Design review of a minibinder against Nuclear receptor 2C2-associated protein

The target was Nuclear receptor 2C2-associated protein.

Target sequence: MASQLICSETQSRVSSVLNRDVKQFGKKFMFDCNEETCWNSDQGDCQWVLLEFPRSVKVSVVKLQFQGGFSAKTCRLEGCCKDGDFTELSQFYPEDNNCLQISSLKLKILFENSTDFFGRIIVYSLDLLGEKTS

Starting binder sequence: GRYRLESTPRLPGTNGIEVTITDLVEFDSPPPPQTVTVRLLDANGNEVEFTFEYEFNRETDEYELVRERQ

Folding the sequences together gives this model.
Amino acid sequence: MASQLICSETQSRVSSVLNRDVKQFGKKFMFDCNEETCWNSDQGDCQWVLLEFPRSVKVSVVKLQFQGGFSAKTCRLEGCCKDGDFTELSQFYPEDNNCLQISSLKLKILFENSTDFFGRIIVYSLDLLGEKTS
Amino acid sequence: GRYRLESTPRLPGTNGIEVTITDLVEFDSPPPPQTVTVRLLDANGNEVEFTFEYEFNRETDEYELVRERQ
């Protein structure tokens, strides 16, 4: 049975925030269940969200809600099951399509080919469903 | 008004991982046809592109998916 994986213990980071204004455009607005608030990235060719879970998870459903005109045509999903060895983080990521079937402590979602000319992404919500595996 | 374009591509080899992309769009009137393109990686690491075409249904006041192509 799939359940919500993002919780108060989940740590998150994003690639950028428009004008560094985290109070108006920060990452938290993807997780507040409010369609009037959103994460606004800054300009760039690739934007991303990194999630670090307190326990390993297997993701089965990814739900993303974009602002039209600021959406990614290409989404890549990457996972990592290793504890924070710096050398391994610099050189090792699981295979893209299979990482969501493997227990993951960290999940990275890459947003590429934005419909915005300057590469900005606007995300109203990100939701992950699946199972805790540890 | 504010409208939703909800697209759920099916990926060969993803073994049931579901990805749903919702685009929120705003139009005064009339709402034009819309096209959403989503690219995902398959189990072999190859990009697969899905195209979703939407037309506005005035009876439901919502966009309807009229065509999905891979």

All structures and binding changes described here were computed predictions, and none was measured.

The first step, T35P, was flagged for a large predicted loss of affinity. Binder Thr35, in the third strand, had no steady contact with the target, yet with proline there the binder could not be placed with confidence. Proline lacks a backbone NH and restricts the backbone, so it may have disturbed the binder's own sheet. The starting sequence remained the working design.

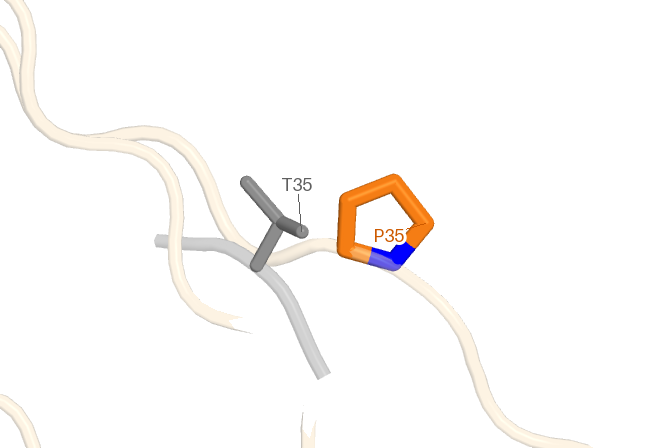
T35P, with the old side chain gray and the new one orange; target residues are blue in close-ups, but none is near enough to appear here. Throughout, dashed lines are the polar contacts of just the one model drawn; some don't hold up in repeat predictions, and the text doesn't count them.

Introducing L40K into the binder lowered its predicted affinity sharply. Binder Leu40, also in the third strand, had only grazed target Cys75, and the lysine variant had no reliable bound position. So light a contact suggests that the leucine mattered more for local hydrophobic packing, which a charged side chain would serve poorly.

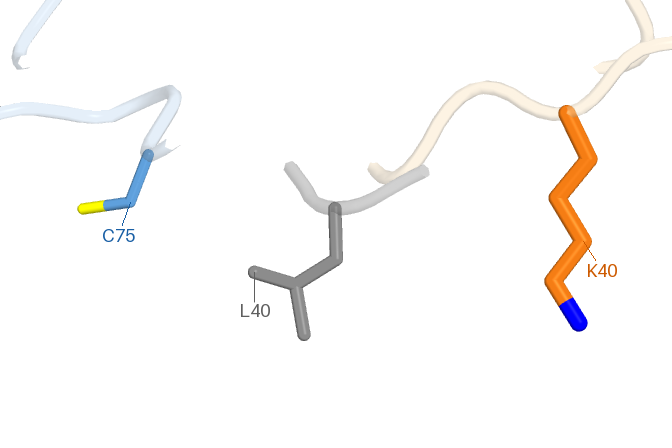
L40K on the binder, shown with target Cys75.

With R4Y, affinity was expected to fall steeply. Arg4, in the binder's first strand, had formed a salt bridge with target Glu35, and no convincing complex emerged once it was replaced. Tyrosine can donate a hydrogen bond but has no positive charge, which was probably what this acidic part of the target needed.

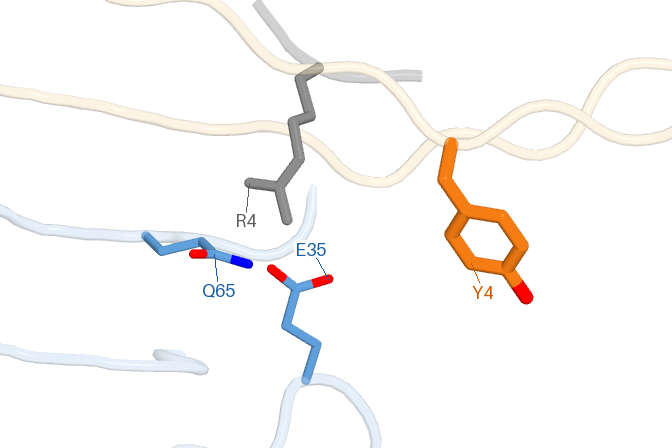
R4Y on the binder, shown with target Glu35 and Gln65.

The next step, T14S, registered as making little difference to predicted affinity. Neither threonine nor serine at this binder loop position held a steady target contact. Elsewhere, binder Arg2 gained packing against target Tyr124 and binder Ile17 against target Ser60, without evident benefit. The edit was not kept.

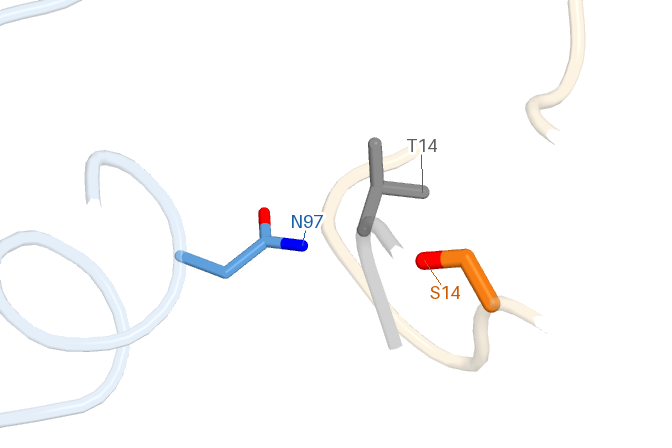
T14S on the binder, shown with target Asn97.

Putting R2E into the binder greatly reduced its computed affinity. Arg2, in the first strand, had made a salt bridge with target Glu36 and hydrogen bonds to target Tyr124 and the backbone of target Glu35. The variant could not be positioned reliably. The likely cause was the loss of arginine's charged hydrogen-bond donor group, perhaps compounded by placing an acid beside the target's acidic loop.

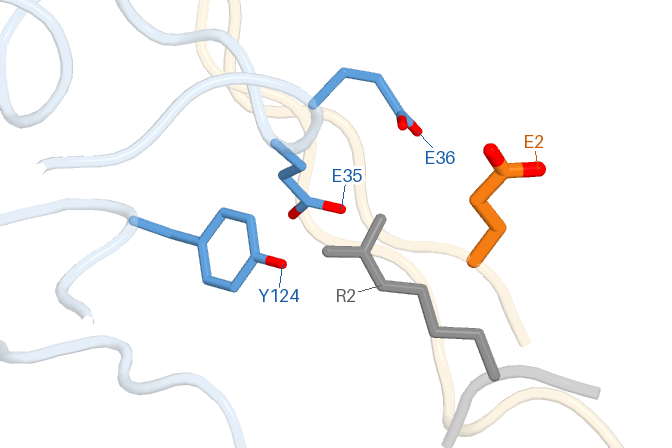
R2E on the binder, shown with target Glu35, Glu36 and Tyr124.

In the case of R2K, affinity was again predicted to drop a long way. Lysine preserved the positive charge but gave no trustworthy complex. Charge alone therefore seemed insufficient, and arginine's longer reach and flat guanidinium group may have been needed to bridge the target's acidic loop and Tyr124.

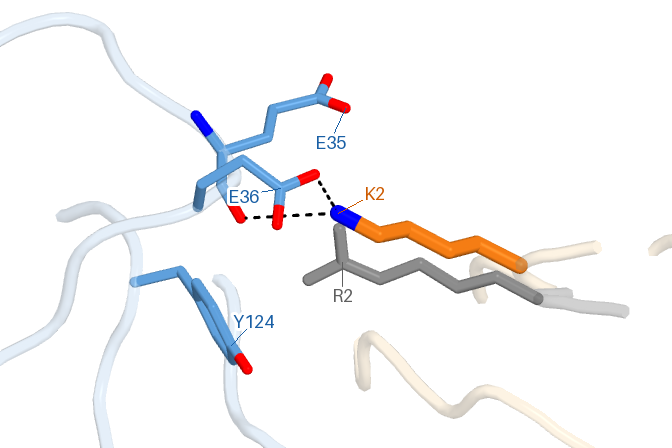
R2K on the binder, shown with target Glu35, Glu36 and Tyr124.

R39P drew a flag for a large loss of modelled affinity. Arg39, in the binder's third strand, had paired its backbone with those of target Lys73 and Cys75 while resting against target Thr74. The variant had no dependable binding mode. Proline cannot donate a backbone hydrogen bond, so it probably broke this strand pairing.

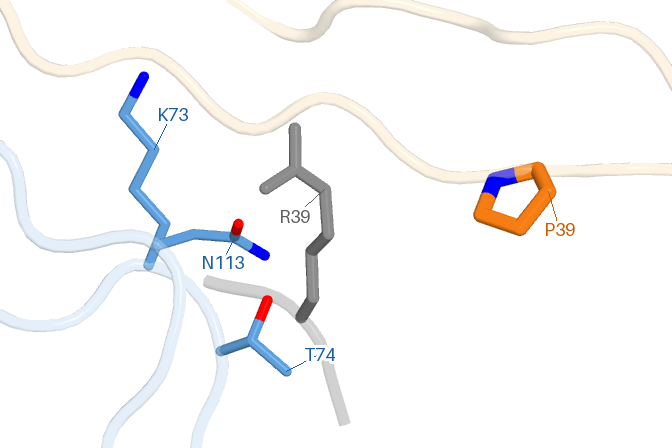
R39P on the binder, shown with target Lys73, Thr74 and Asn113.

Introducing I21M lowered the predicted affinity. Ile21, in the binder's second strand, had packed against target Leu64 and Phe66. Methionine kept the Phe66 contact but exchanged Leu64 for target Cys75. Although both side chains are hydrophobic, the compact, β-branched isoleucine probably suited the strand and this patch better than a longer, flexible chain.

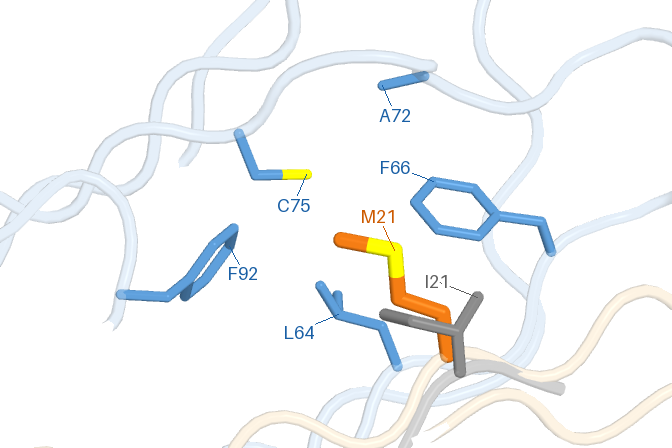
I21M on the binder, shown with target Leu64, Phe66, Ala72, Cys75 and Phe92.

With I21K, affinity was expected to decrease sharply. The isoleucine's contacts with target Leu64 and Phe66 gave way to a complex too uncertain to interpret. Lysine shares methionine's flexibility and also brings a charge to a nonpolar patch, which could explain the heavier penalty.

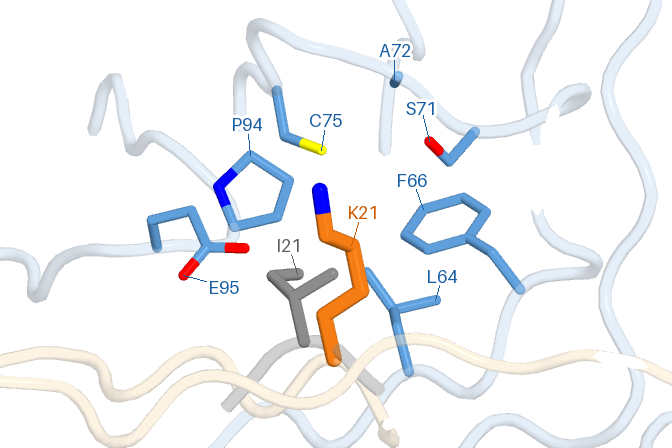
I21K on the binder, shown with target residues including Leu64, Phe66, Cys75 and Glu95.

L24S was marked as a large predicted loss of affinity. Leu24, in the binder's second strand, had lain against target Gln65 and Tyr124, while its backbone hydrogen-bonded to target Phe66, Gln67 and Gly68. With serine, the binder found no well-defined place on the target. Serine could in principle make the same backbone bonds, so the fit of the leucine side chain probably held this stretch in position.

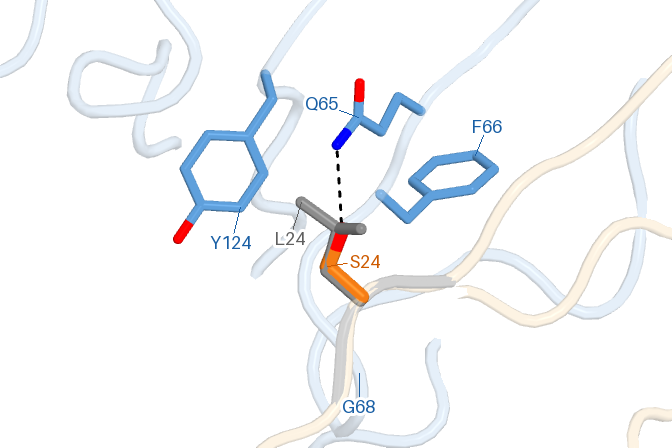
L24S on the binder, shown with target Gln65, Phe66, Gly68 and Tyr124.

Making the L40M edit reduced the binder's computed affinity. The leucine's faint contact with target Cys75 disappeared, and methionine made no steady contact in its place. A new hydrogen bond from binder Asp23 to target Ser71 did not compensate. Methionine was better tolerated than lysine, but the position appeared to need leucine's shape as well as its hydrophobicity.

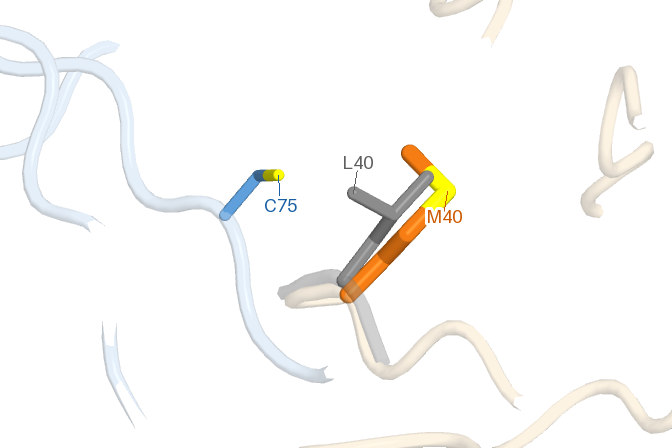
L40M on the binder, shown with target Cys75.

With L41V, affinity was predicted to increase greatly. Leu41, in the binder's third strand, had only brushed target Arg76 and Asp96. Valine packed against Arg76 and formed backbone hydrogen bonds with target Cys75 and Leu77, extending the pairing made by binder Arg39. Its β-branched side chain favors an extended backbone, which may have let the strand settle alongside the target's.

The binder's second strand also gained packing, Val19 against target Val62 and Thr20 against target Lys63. One possible cost was that binder Arg39 now lay close to the like charge of target Arg76. The L41V variant became the working design.

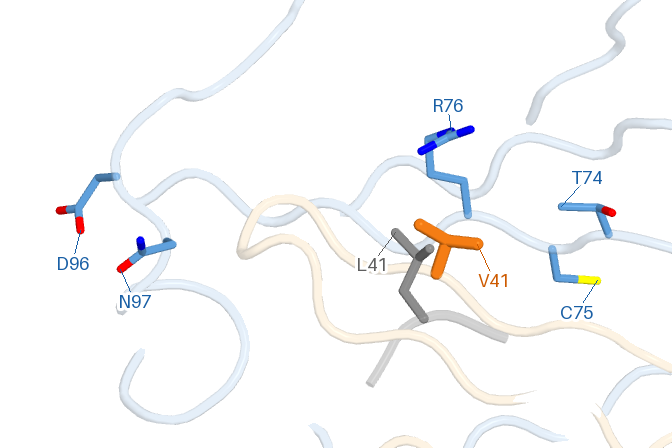
L41V on the binder, shown with target Thr74, Cys75, Arg76, Asp96 and Asn97.

Introducing L24I into this working design lowered its predicted affinity sharply. Binder Leu24 had fitted against target Gln65 and Tyr124, whereas its isomer yielded no credible bound arrangement. Together with the serine result, this suggested a need for leucine's particular shape, with the branch farther from the backbone.

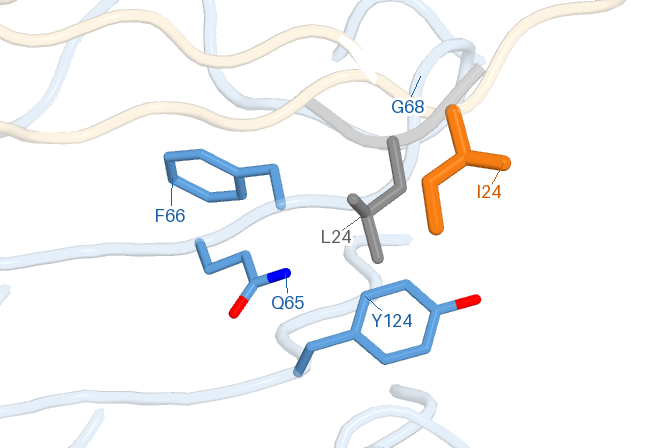
L24I on the binder, shown with target Gln65, Phe66, Gly68 and Tyr124.

D23E was flagged for a predicted loss of affinity. Asp23, in the binder's second strand, had made only glancing contact with target Phe66 and Ser71. The longer glutamate packed against target Gly68 and Ser71 and hydrogen-bonded to the serine, but the binder shifted. Its Ile17, Ile21 and Arg39 gained contacts with target Ser60, Leu64 and Lys73 respectively, while its Val19 and Thr20 lost the packing that had come with L41V. The extra length may have improved the local fit at the expense of the overall seating.

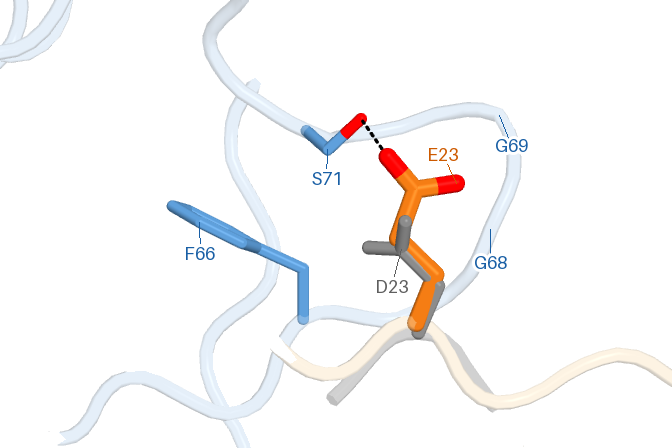
D23E on the binder, shown with target Phe66, Gly68, Gly69 and Ser71.

Bringing R4I into the binder cut its modelled affinity by a wide margin. The salt bridge to target Glu35 was gone, isoleucine made no lasting target contact, and nearby binder Arg2 lost its hydrogen bond to target Tyr124. As with tyrosine, an uncharged side chain apparently could not hold the first strand against the acidic loop.

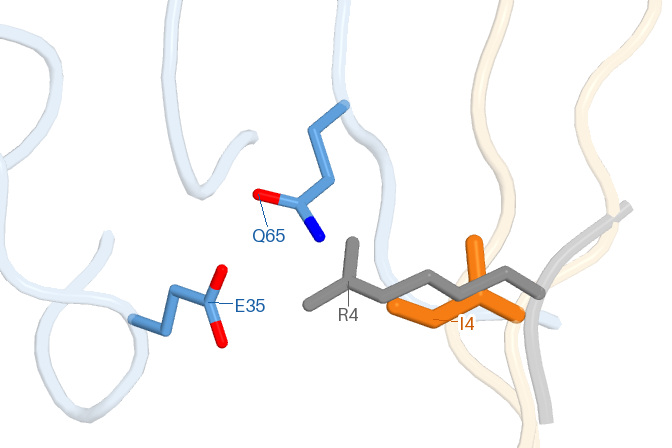
R4I on the binder, shown with target Glu35 and Gln65.

In the case of D42M, affinity was expected to fall a long way. Asp42, in the binder's third strand, had lightly touched target Leu77 and Gln101, and methionine found no steady partner. The binder moved, gaining packing between its Ile17 and target Val59 and a hydrogen bond between its Arg39 and target Thr74. As with D23E, binder Val19 and Thr20 lost their packing on target Val62 and Lys63. The aspartate's slight contacts did not explain the move.

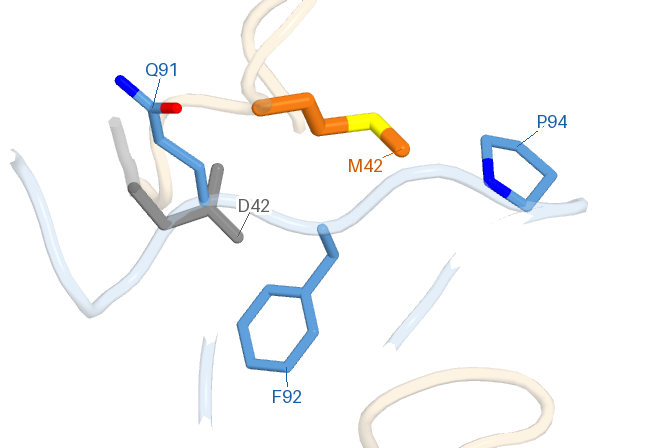
D42M on the binder, shown with target Gln91, Phe92 and Pro94.

P9L was flagged for a predicted gain in affinity. Neither proline nor leucine at this position in the binder's first strand had steady contact with the target. Elsewhere, hydrogen bonds appeared from binder Arg4 to target Gln65 and from binder Asp23 to target Ser71, while binder Thr20 lost its packing on target Lys63. The benefit was presumably indirect, perhaps because removing proline allowed a more regular strand. P9L joined L41V in the working design.

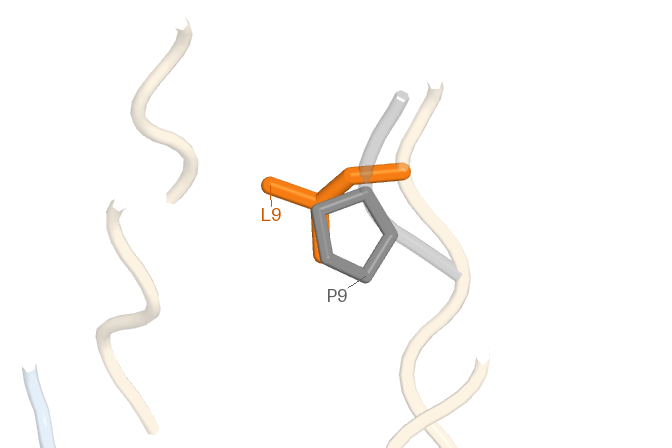
P9L on the binder, with no target residue close enough to be drawn.

Introducing L40F greatly lowered the computed affinity. Phenylalanine packed against target Cys75, which leucine had only skimmed, but a binder loop lost its hold. The backbones of binder Pro12 and Thr14 no longer hydrogen-bonded to target Gln101, and binder Asn15 left target Lys58. The bulky ring may have distorted the binder's own packing, consistent with the preference for leucine over lysine and methionine. The edit was dropped.

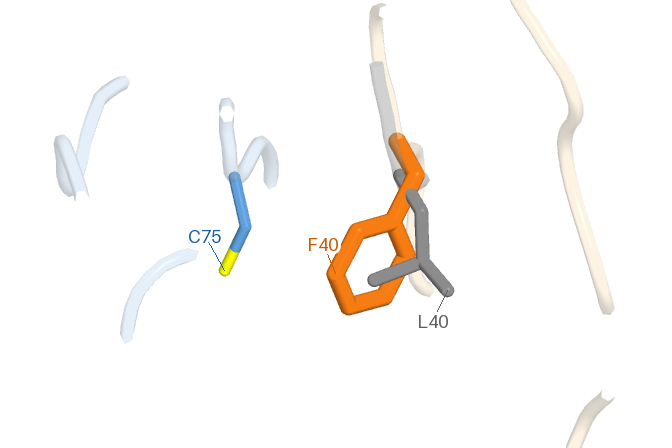
L40F on the binder, shown with target Cys75.

The best design overall was P9L+L41V, which was predicted to bind far better than the start and had a confidently modelled interface.

Final binder sequence: GRYRLESTLRLPGTNGIEVTITDLVEFDSPPPPQTVTVRLVDANGNEVEFTFEYEFNRETDEYELVRERQ

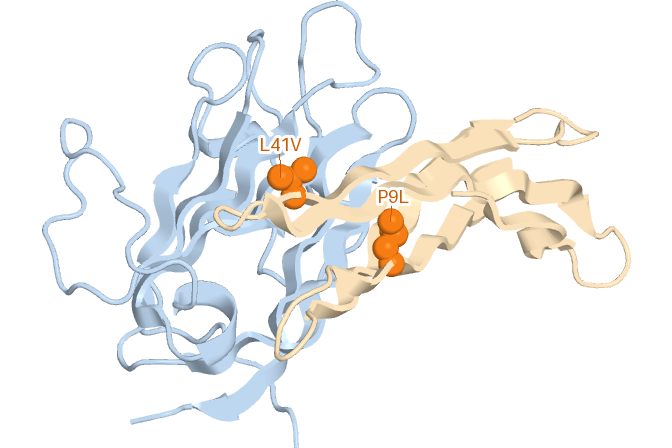
The whole final complex, with the target pale blue, the binder pale orange and the side chains of P9L+L41V as orange spheres.

For this target, the predictions favored a binder that paired backbone to backbone along two target strands. Binder Glu18, Thr20, Thr22 and Leu24 followed the target from Ser60 to Gly68, while binder Arg39 and Val41 followed it from Lys73 to Leu77. The preferred hydrophobic side chains were specific to each binder position: isoleucine at 21 against target Phe66, leucine at 24 against target Gln65 and Tyr124, leucine at 40, and valine at 41 against target Arg76. Binder Ile17 and Val19 added packing on target Leu100 and Val62, and away from the interface leucine was preferred to proline at binder position 9.

Among the binder's polar positions, the predictions favored arginine at 4, facing target Glu35 and Gln65, and the original aspartates at 23 and 42. Binder Arg2 tolerated neither replacement in the starting design, although it was not among the final design's steady contacts. The binder's loops supplied further contacts, from Pro12, Thr14 and Asn15 to target Gln101 and from Asn44 to target Asn97.

The predictions argued against proline in the binder's strands, lysine at its hydrophobic positions, and removal of the arginines facing the acidic loop. They also disfavored longer or bulkier side chains at binder positions 21, 23, 40 and 42, where new contacts came with the loss of existing ones.